Designing a Small Helical Binder for SdhE

How does a protein grip a surface that is both oily and charged? This site on the FAD assembly factor SdhE sets tryptophan, methionine and leucine side chains among acidic groups, histidines and arginines. Covering the nonpolar parts is favorable, but any polar group that loses its water along the way needs a new partner.

The target sequence is: MDEARIKRLRWRTRRGTRELDALFGGWLDERFAGADEAQRQAFEELLDVQDPDLWDWVMGHAKATRPDWQAIIDDIRSRHRL

Our starting minibinder, 68 residues long, is: DLLRRFYRDLVRYAGEMSARDRRRAELMFREFLRLRAEGNREGQELTYGFFRDLVEFVRARRRAAAAQ

Modelled complex:
């Protein structure tokens, strides 16, 4: 069950932009298995956000509209020293 | 040199961008300069990569509009 979910998410993290693919694919690889269901669901929903908004949030020029999304963004930023 | 490349690309592609996309590109360049001053090479590469993604995003949108 989780394997199929992870495969679907893997395809969804391939957004066609190398940097976003690497950052979100990295979170999937390193955080998803250890995350609780609320955080897993938040990550899945975050993948539906359009690239320009994700660029703004990852760069710190704007805040995500949800605290659970922002927690994922903050983790990504911290891991990449942004 | 990545700084020279980024600046050259900003000049080169500015005319293809909306005011909103140009503003986004300028913020990316400001972040690039900050990260460079901090000696953060990985951050510089990521930020330049985001800028290149923005260029491709803009150009793809223009191609789609031109196909009408």
């Amino acid at each position: 069950m989780d394997e199929a979910r992870i495969k679907r998410l893997r395809w969804r993290t391939r957004r066609g932009t190398r940097e976003l693919d690497a950052l979100f694919g990295g979170w999937l690889d390193e955080r998803f298995a250890g995350a609780d269901e609320a955080q897993r669901q938040a990550f899945e929903e975050l993948l539906d956000v359009q690239d320009p908004d994700l660029w703004d949030w990852v760069m710190g020029h704007a805040k995500a509209t949800r605290p659970d999304w922002q927690a994922i963004i903050d983790d990504i930023r911290s891991r990449h020293r942004l | 040199d990545l700084l020279r490349r980024f600046y050259r690309d900003l000049v080169r592609y500015a005319g293809e961008m909306s005011a909103r996309d140009r503003r986004r590109a300028e913020l990316m360049f400001r972040e690039f300069l900050r990260l460079r001053a901090e000696g953060n090479r990985e951050g510089q590469e990521l930020t330049y990569g985001f800028f290149r993604d923005l260029v491709e995003f803009v150009r793809a949108r223009r191609r789609a509009a031109a196909a009408q």

Every structure and binding effect here comes from computation, and none has been measured.

At the start, the binder's third helix lays Phe50 against target Glu19, Leu20, Leu23, Trp55, Val58 and Met59, while Arg24 on its second helix forms a salt bridge with target Asp56. Each variant mutates the best binder so far, which we call the baseline.

What happens if we change glutamate 42 to aspartate, leucine 46 to phenylalanine and leucine 54 to arginine? Predicted affinity is much lower, and the binder cannot be placed reliably. In the baseline's third helix, Glu42 grazes target His80, Leu46 meets His80 and Leu82, and Leu54 rests against Trp55. Added bulk or charge may spoil these contacts, but we cannot separate the effects.

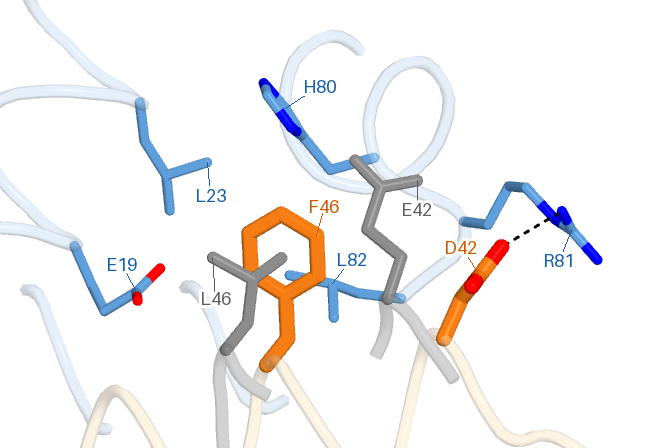
Leucine 46 to phenylalanine and glutamate 42 to aspartate with target His80, Arg81 and Leu82, showing old side chains in gray, new ones in orange and target residues in blue. Each close-up shows one of several predicted models, with close polar atoms joined by dashes; some don't hold up in repeat predictions, and the text doesn't count them.

And if leucine 46 to phenylalanine comes with asparagine 40 to tyrosine and phenylalanine 57 to asparagine? Again predicted affinity is far lower, with no dependable structure. The binder's loop residue Asn40 normally hydrogen bonds to the backbone of target Arg81, and Phe57 covers target Pro52 and Trp55. Trading a small amide for a ring, and a ring for an amide, plausibly suits neither place.

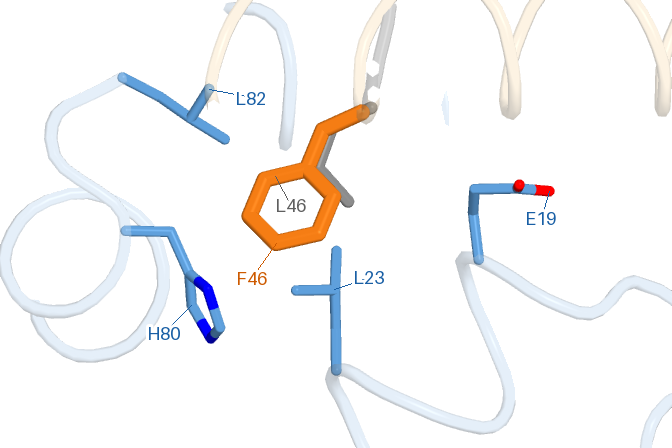
Leucine 46 to phenylalanine, overlaid on the baseline pose, with target Glu19, Leu23, His80 and Leu82.

What about methionine 28 to arginine, glycine 43 to arginine and phenylalanine 57 to tyrosine? This variant has much lower predicted affinity, and its placement is uncertain. Binder Met28, on the second helix, lies against target Trp55 and Met59, while Gly43 just reaches target Leu82. Both arginines would bring a long, charged group to nonpolar surface, a likely cost, though the new hydroxyl at 57 may also matter.

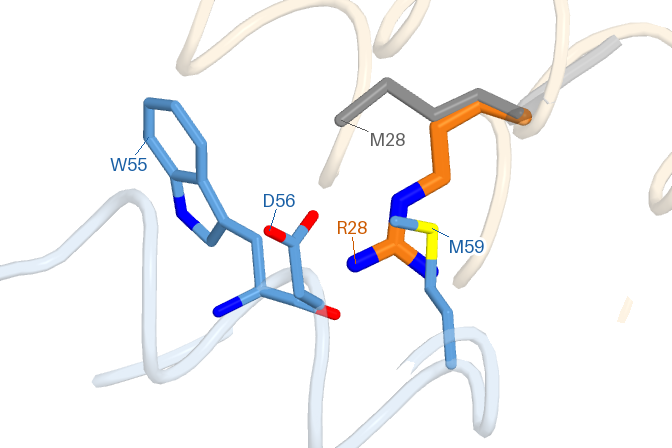
Methionine 28 to arginine, overlaid on the baseline pose, with target Trp55, Asp56 and Met59.

How does the binder respond to aspartate 53 to glutamate with leucine 54 to alanine? Its predicted affinity is far lower, and no clear binding mode emerges. Binder Asp53 contacts target Thr17 and Trp55 but sits near the like charge of Glu19. Glutamate keeps that charge, while alanine probably gives up much of leucine's contact with the tryptophan.

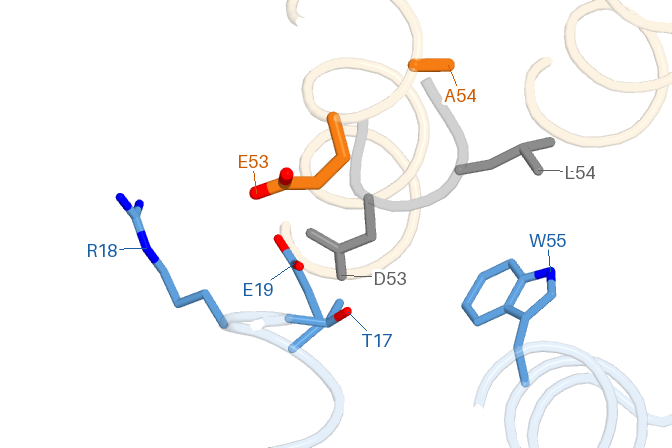
Aspartate 53 to glutamate and leucine 54 to alanine, with target Thr17, Glu19 and Trp55.

What do you expect from aspartate 53 to asparagine, leucine 54 to isoleucine and methionine 28 to leucine? Predicted affinity is about the same, so the baseline stays. Neutral Asn53 hydrogen bonds to target Glu19, Ile54 still meets target Trp55, and Leu28 adds target His61 to its neighbors. Binder Arg20 also gains a salt bridge to target Asp56. However, position 53 lets go of target Thr17 and Trp55, and binder Phe50 and Phe57 lose some packing, so gains and losses may cancel.

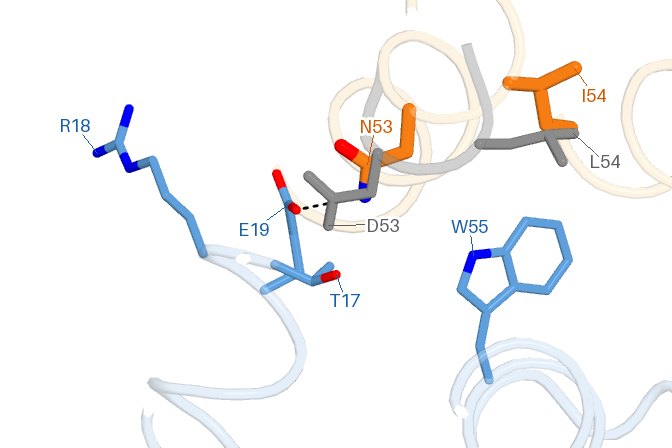
Aspartate 53 to asparagine and leucine 54 to isoleucine, with target Thr17, Glu19 and Trp55.

What if we combine aspartate 53 to histidine, leucine 54 to isoleucine and alanine 14 to glutamine? Predicted affinity is higher, and all three mutations enter the baseline. His53 hydrogen bonds to target Glu19 while staying against Thr17 and Trp55, and binder Asn40 gains a bond to the backbone of target His80. Ile54 only brushes the tryptophan, binder Met28 and Phe57 shed some packing, and position 14, on the first helix, has no lasting contact before or after. Histidine, able both to pack and to donate a hydrogen bond, seems the likeliest contributor, although it is not tested alone.

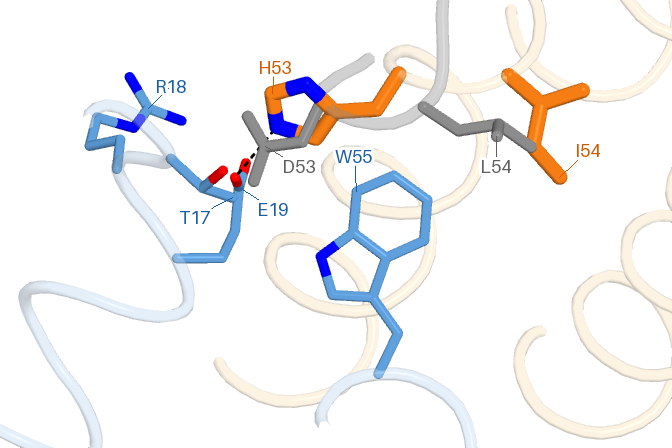
Aspartate 53 to histidine and leucine 54 to isoleucine, with target Thr17, Glu19 and Trp55.

From this baseline, where do glutamate 31 to aspartate and phenylalanine 50 to threonine take us? Predicted affinity is essentially unchanged, and neither is kept. Of the ring's broad contacts, Thr50 retains only target Trp55, and the binder's Arg24 salt bridge goes, along with some packing by Thr47 and His53. Meanwhile Asp31, on the second helix, stays against target Met59 and adds a hydrogen bond to His61. That bond may compensate, but the contacts do not fully explain the tolerance.

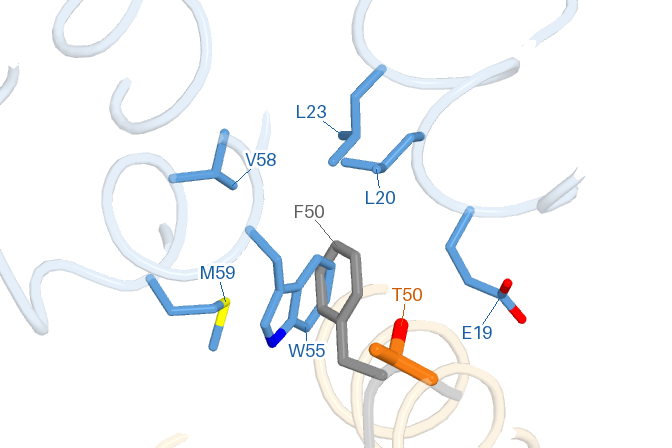
Phenylalanine 50 to threonine, with target Leu20, Trp55, Val58 and Met59.

What follows from reversing two charges, glutamate 31 to arginine and glutamate 42 to arginine? We get much lower predicted affinity and an unresolved interface. In the current baseline, Glu31 leans on target Met59, and Glu42 touches and hydrogen bonds to target His80. Arginine cannot accept hydrogen bonds as a carboxylate does, and target Arg77 and Arg81 might repel it.

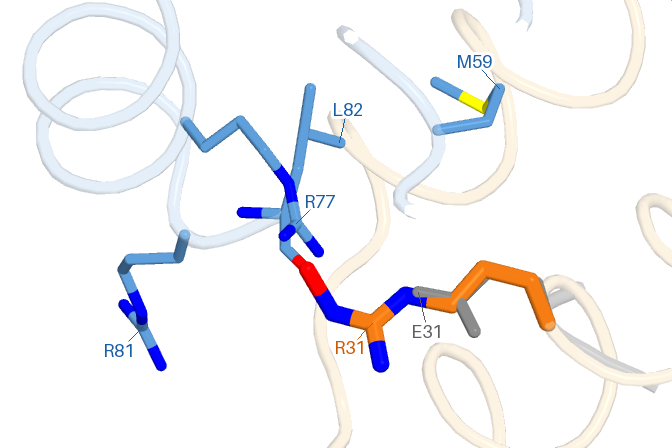
Glutamate 31 to arginine, with target Met59, Arg77, Arg81 and Leu82.

How about glutamate 31 to tyrosine, glutamate 42 to aspartate and histidine 53 to serine? Predicted affinity comes out far lower, without a trustworthy complex to inspect. The shorter Asp42 may fail to reach target His80, and serine probably cannot span target Thr17, Glu19 and Trp55 as histidine does. Tyrosine's bulk near target Met59 is another possible cause.

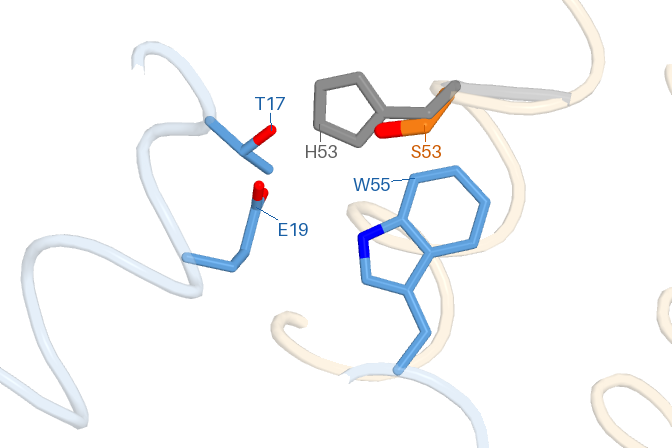
Histidine 53 to serine, with target Thr17, Glu19 and Trp55.

What do glutamate 38 to glutamine, leucine 46 to valine and glycine 49 to glutamine do together? They leave predicted affinity much lower and the binder's position in doubt. Baseline Leu46 now nestles against target Glu19 and Leu23, whereas Glu38 and Gly49 only skim target Arg81 and Glu19, respectively. Valine may fall short of leucine's partners, and glutamine may crowd the space that glycine leaves open.

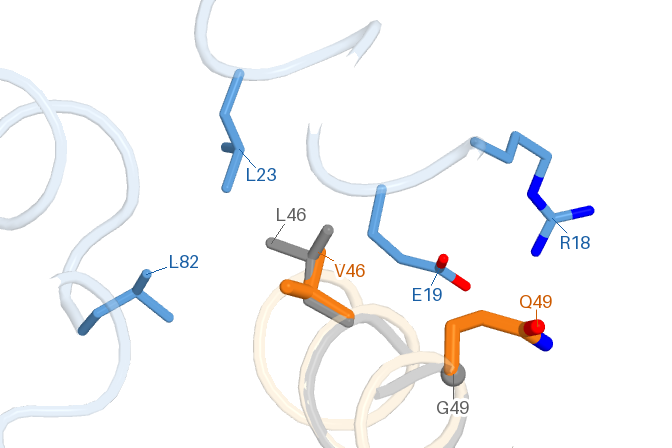
Leucine 46 to valine and glycine 49 to glutamine, overlaid on the baseline pose, with target Glu19 and Leu23.

Which way do we move with arginine 24 to alanine, threonine 47 to arginine and phenylalanine 57 to aspartate? Predicted affinity is lower, and the binder sits differently. Ala24 loses the salt bridge to target Asp56, and position 47 exchanges contact with target Met59 for a hydrogen bond to the backbone of His80. Position 57, disengaged in this baseline, now touches and bonds to target His61 but brings negative charge near Asp56. The new bonds apparently do not repay these costs.

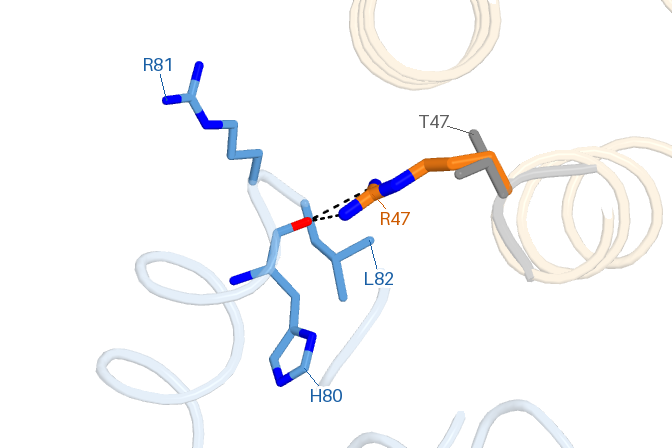
Threonine 47 to arginine, with the old binder overlaid on the new pose beside target His80, Arg81 and Leu82.

What would you predict for arginine 24 to tyrosine, asparagine 40 to aspartate and phenylalanine 50 to isoleucine? Far lower predicted affinity is the result, with no settled arrangement. Tyrosine cannot form the salt bridge to target Asp56, and aspartate lacks the amide that Asn40 offers the backbone of target His80 and Arg81. Since a variant with threonine at 50 holds level, we should hesitate to blame the missing ring alone.

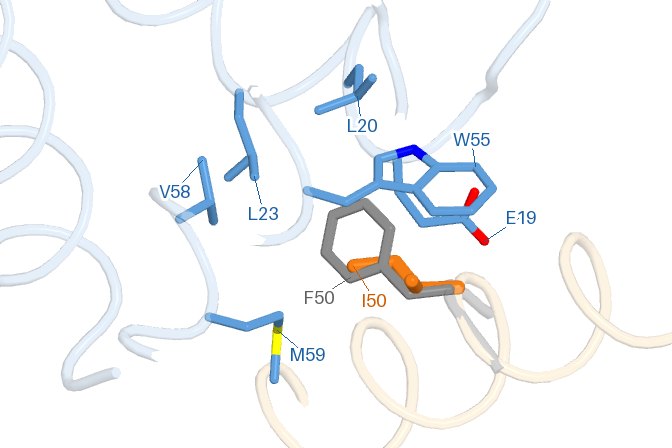
Phenylalanine 50 to isoleucine, overlaid on the baseline pose, with target Leu20, Trp55, Val58 and Met59.

And phenylalanine 50 to lysine, paired with glutamate 38 to aspartate? Predicted affinity is much lower, and the modelled complex is unreliable. Binder Glu38 has only a marginal contact with target Arg81, so suspicion falls on the lysine. Unlike threonine, it would carry a full charge into the oily patch around target Leu20, Trp55 and Val58.

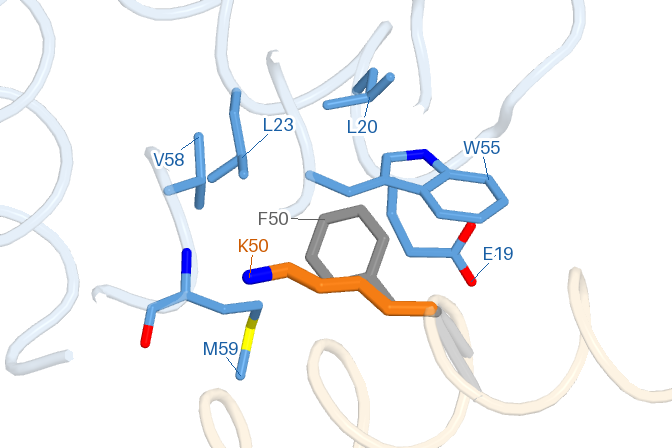
Phenylalanine 50 to lysine, overlaid on the baseline pose, with target Leu20, Trp55, Val58 and Met59.

What comes of arginine 24 to glutamate, asparagine 40 to phenylalanine and glutamate 42 to aspartate? Here too predicted affinity is far lower, and the new contacts cannot be read. In the baseline arrangement, Glu24 would face the like charge of target Asp56, the Phe40 side chain could not bond to the target backbone, and Asp42 might miss target His80. Any of these could contribute.

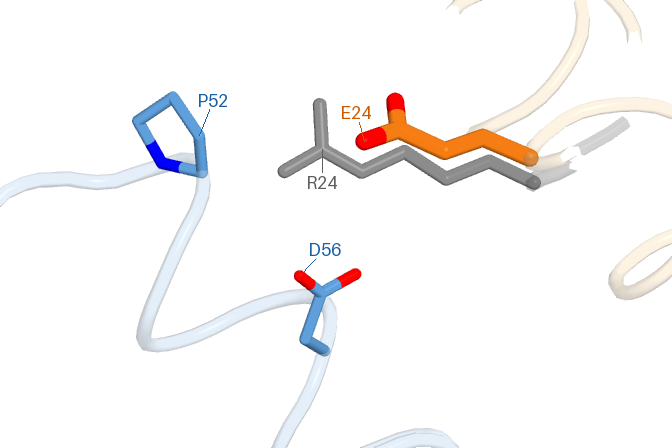
Arginine 24 to glutamate, overlaid on the baseline pose, with target Pro52 and Asp56.

What happens with arginine 23 to leucine and glutamate 31 to serine, both on the second helix? Predicted affinity is much higher, and this variant becomes the baseline. Ser31 trades glutamate's contact with target Met59 for a hydrogen bond to His61. The backbone of binder Leu27 also bonds to that histidine, and binder Arg24 and Met28 settle against target Trp55. Perhaps the small serine lets the helix seat more closely. Position 23 has no persistent contact in either form, but an indirect contribution remains possible.

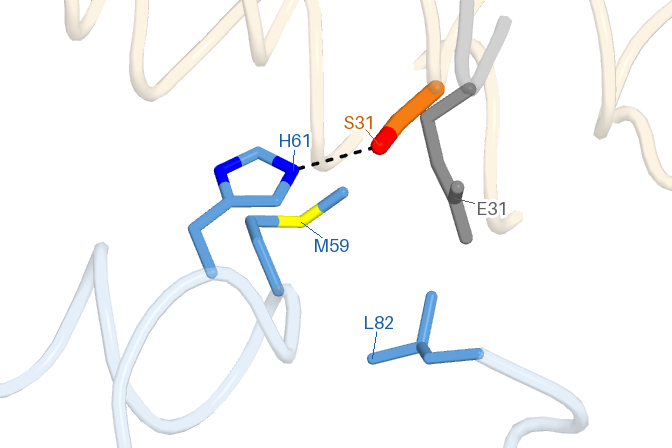
Glutamate 31 to serine, with target Met59, His61 and Leu82.

How do leucine 46 to glutamine and threonine 47 to valine fare? The pair gives much lower predicted affinity and no well-defined complex. Glutamine puts a polar amide where Leu46 meets target Glu19 and Leu23, while valine removes a hydroxyl beside target Met59. Valine roughly preserves threonine's shape, so losing the leucine seems the likelier cause.

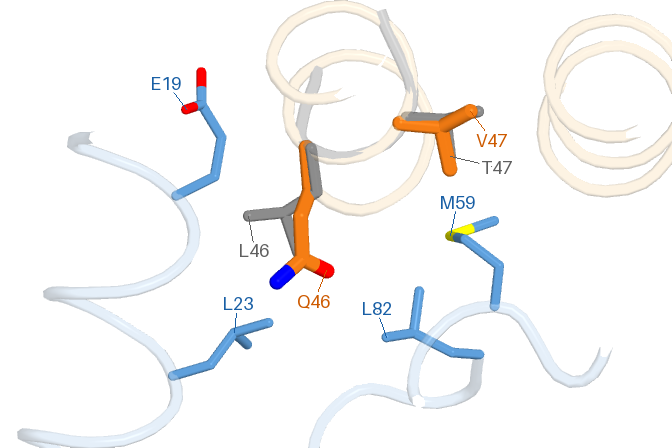
Leucine 46 to glutamine and threonine 47 to valine, overlaid on the baseline pose, with target Glu19, Leu23 and Met59.

What of leucine 46 to histidine with histidine 53 to serine? Predicted affinity is again far lower, and the binder finds no convincing position. A polar ring may fit poorly against target Leu23, and serine likely surrenders histidine's contacts with target Thr17, Glu19 and Trp55. Every variant replacing binder Leu46 suffers, though always with other mutations present.

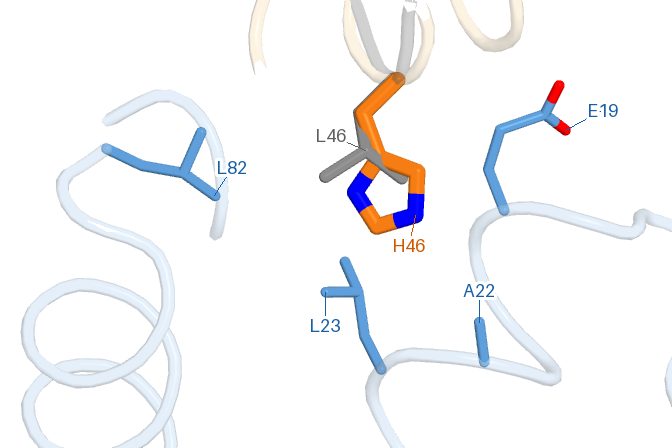
Leucine 46 to histidine, overlaid on the baseline pose, with target Glu19, Ala22, Leu23 and Leu82.

What is the effect of arginine 24 to lysine with arginine 34 to tryptophan? Predicted affinity is much lower. Lys24 keeps the salt bridge to target Asp56 but loses contact with Trp55, perhaps because it lacks arginine's flat guanidinium group. On the same helix, Trp34 has no stable contact: it removes a like charge near target Arg77, but also a hydrogen bond to the backbone of Leu82. Binder Leu27 loses its bond to target His61, and Ile54 parts from target Trp55. The salt bridge alone appears insufficient to keep this region seated.

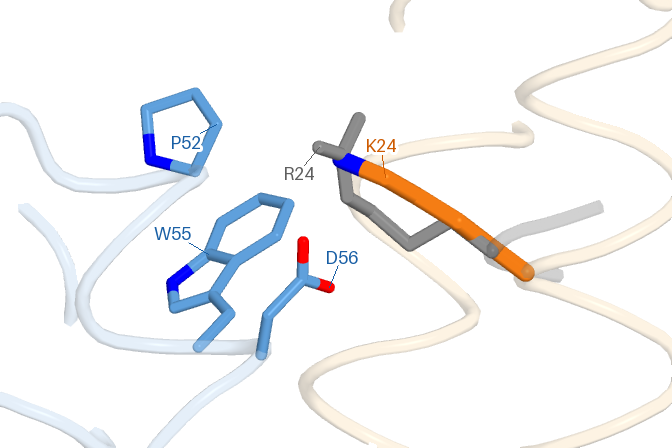
Arginine 24 to lysine, with target Pro52, Trp55 and Asp56.

The best design overall therefore carries alanine 14 to glutamine, arginine 23 to leucine, glutamate 31 to serine, aspartate 53 to histidine and leucine 54 to isoleucine. Its predicted affinity is much higher than that of the starting design, and its interface is modelled with confidence.

Its sequence is: DLLRRFYRDLVRYQGEMSARDRLRAELMFRSFLRLRAEGNREGQELTYGFFRHIVEFVRARRRAAAAQ

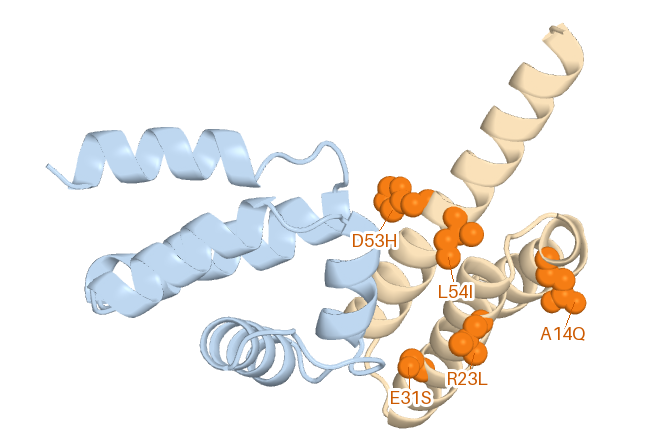
The final complex, with the target in pale blue, the binder in pale orange and side chains that differ from the start as orange spheres.

So what does SdhE want from a binder? Because the mutations come in groups, each preference is an inference. The predictions favor nonpolar cover for target Trp55 and the surrounding surface, supplied by binder Met28, Leu46, Phe50 and Ile54. Leucine looks preferred at 46, while 50 can accept threonine, at least alongside aspartate at 31.

Around that core, the predictions favor closely matched polar partners: arginine at 24 to meet both target Asp56 and Trp55, histidine at 53 to pack while bonding to target Glu19, and a small hydrogen-bonding residue at 31 to join binder Leu27 at target His61. Binder Arg34, Asn40 and Glu42 hold the target's tail, from His80 to Leu82, through hydrogen bonds. The predictions argue against putting charges into the nonpolar patch, placing acids beside target Glu19 or Asp56, and shortening or replacing the side chains that bond to the tail.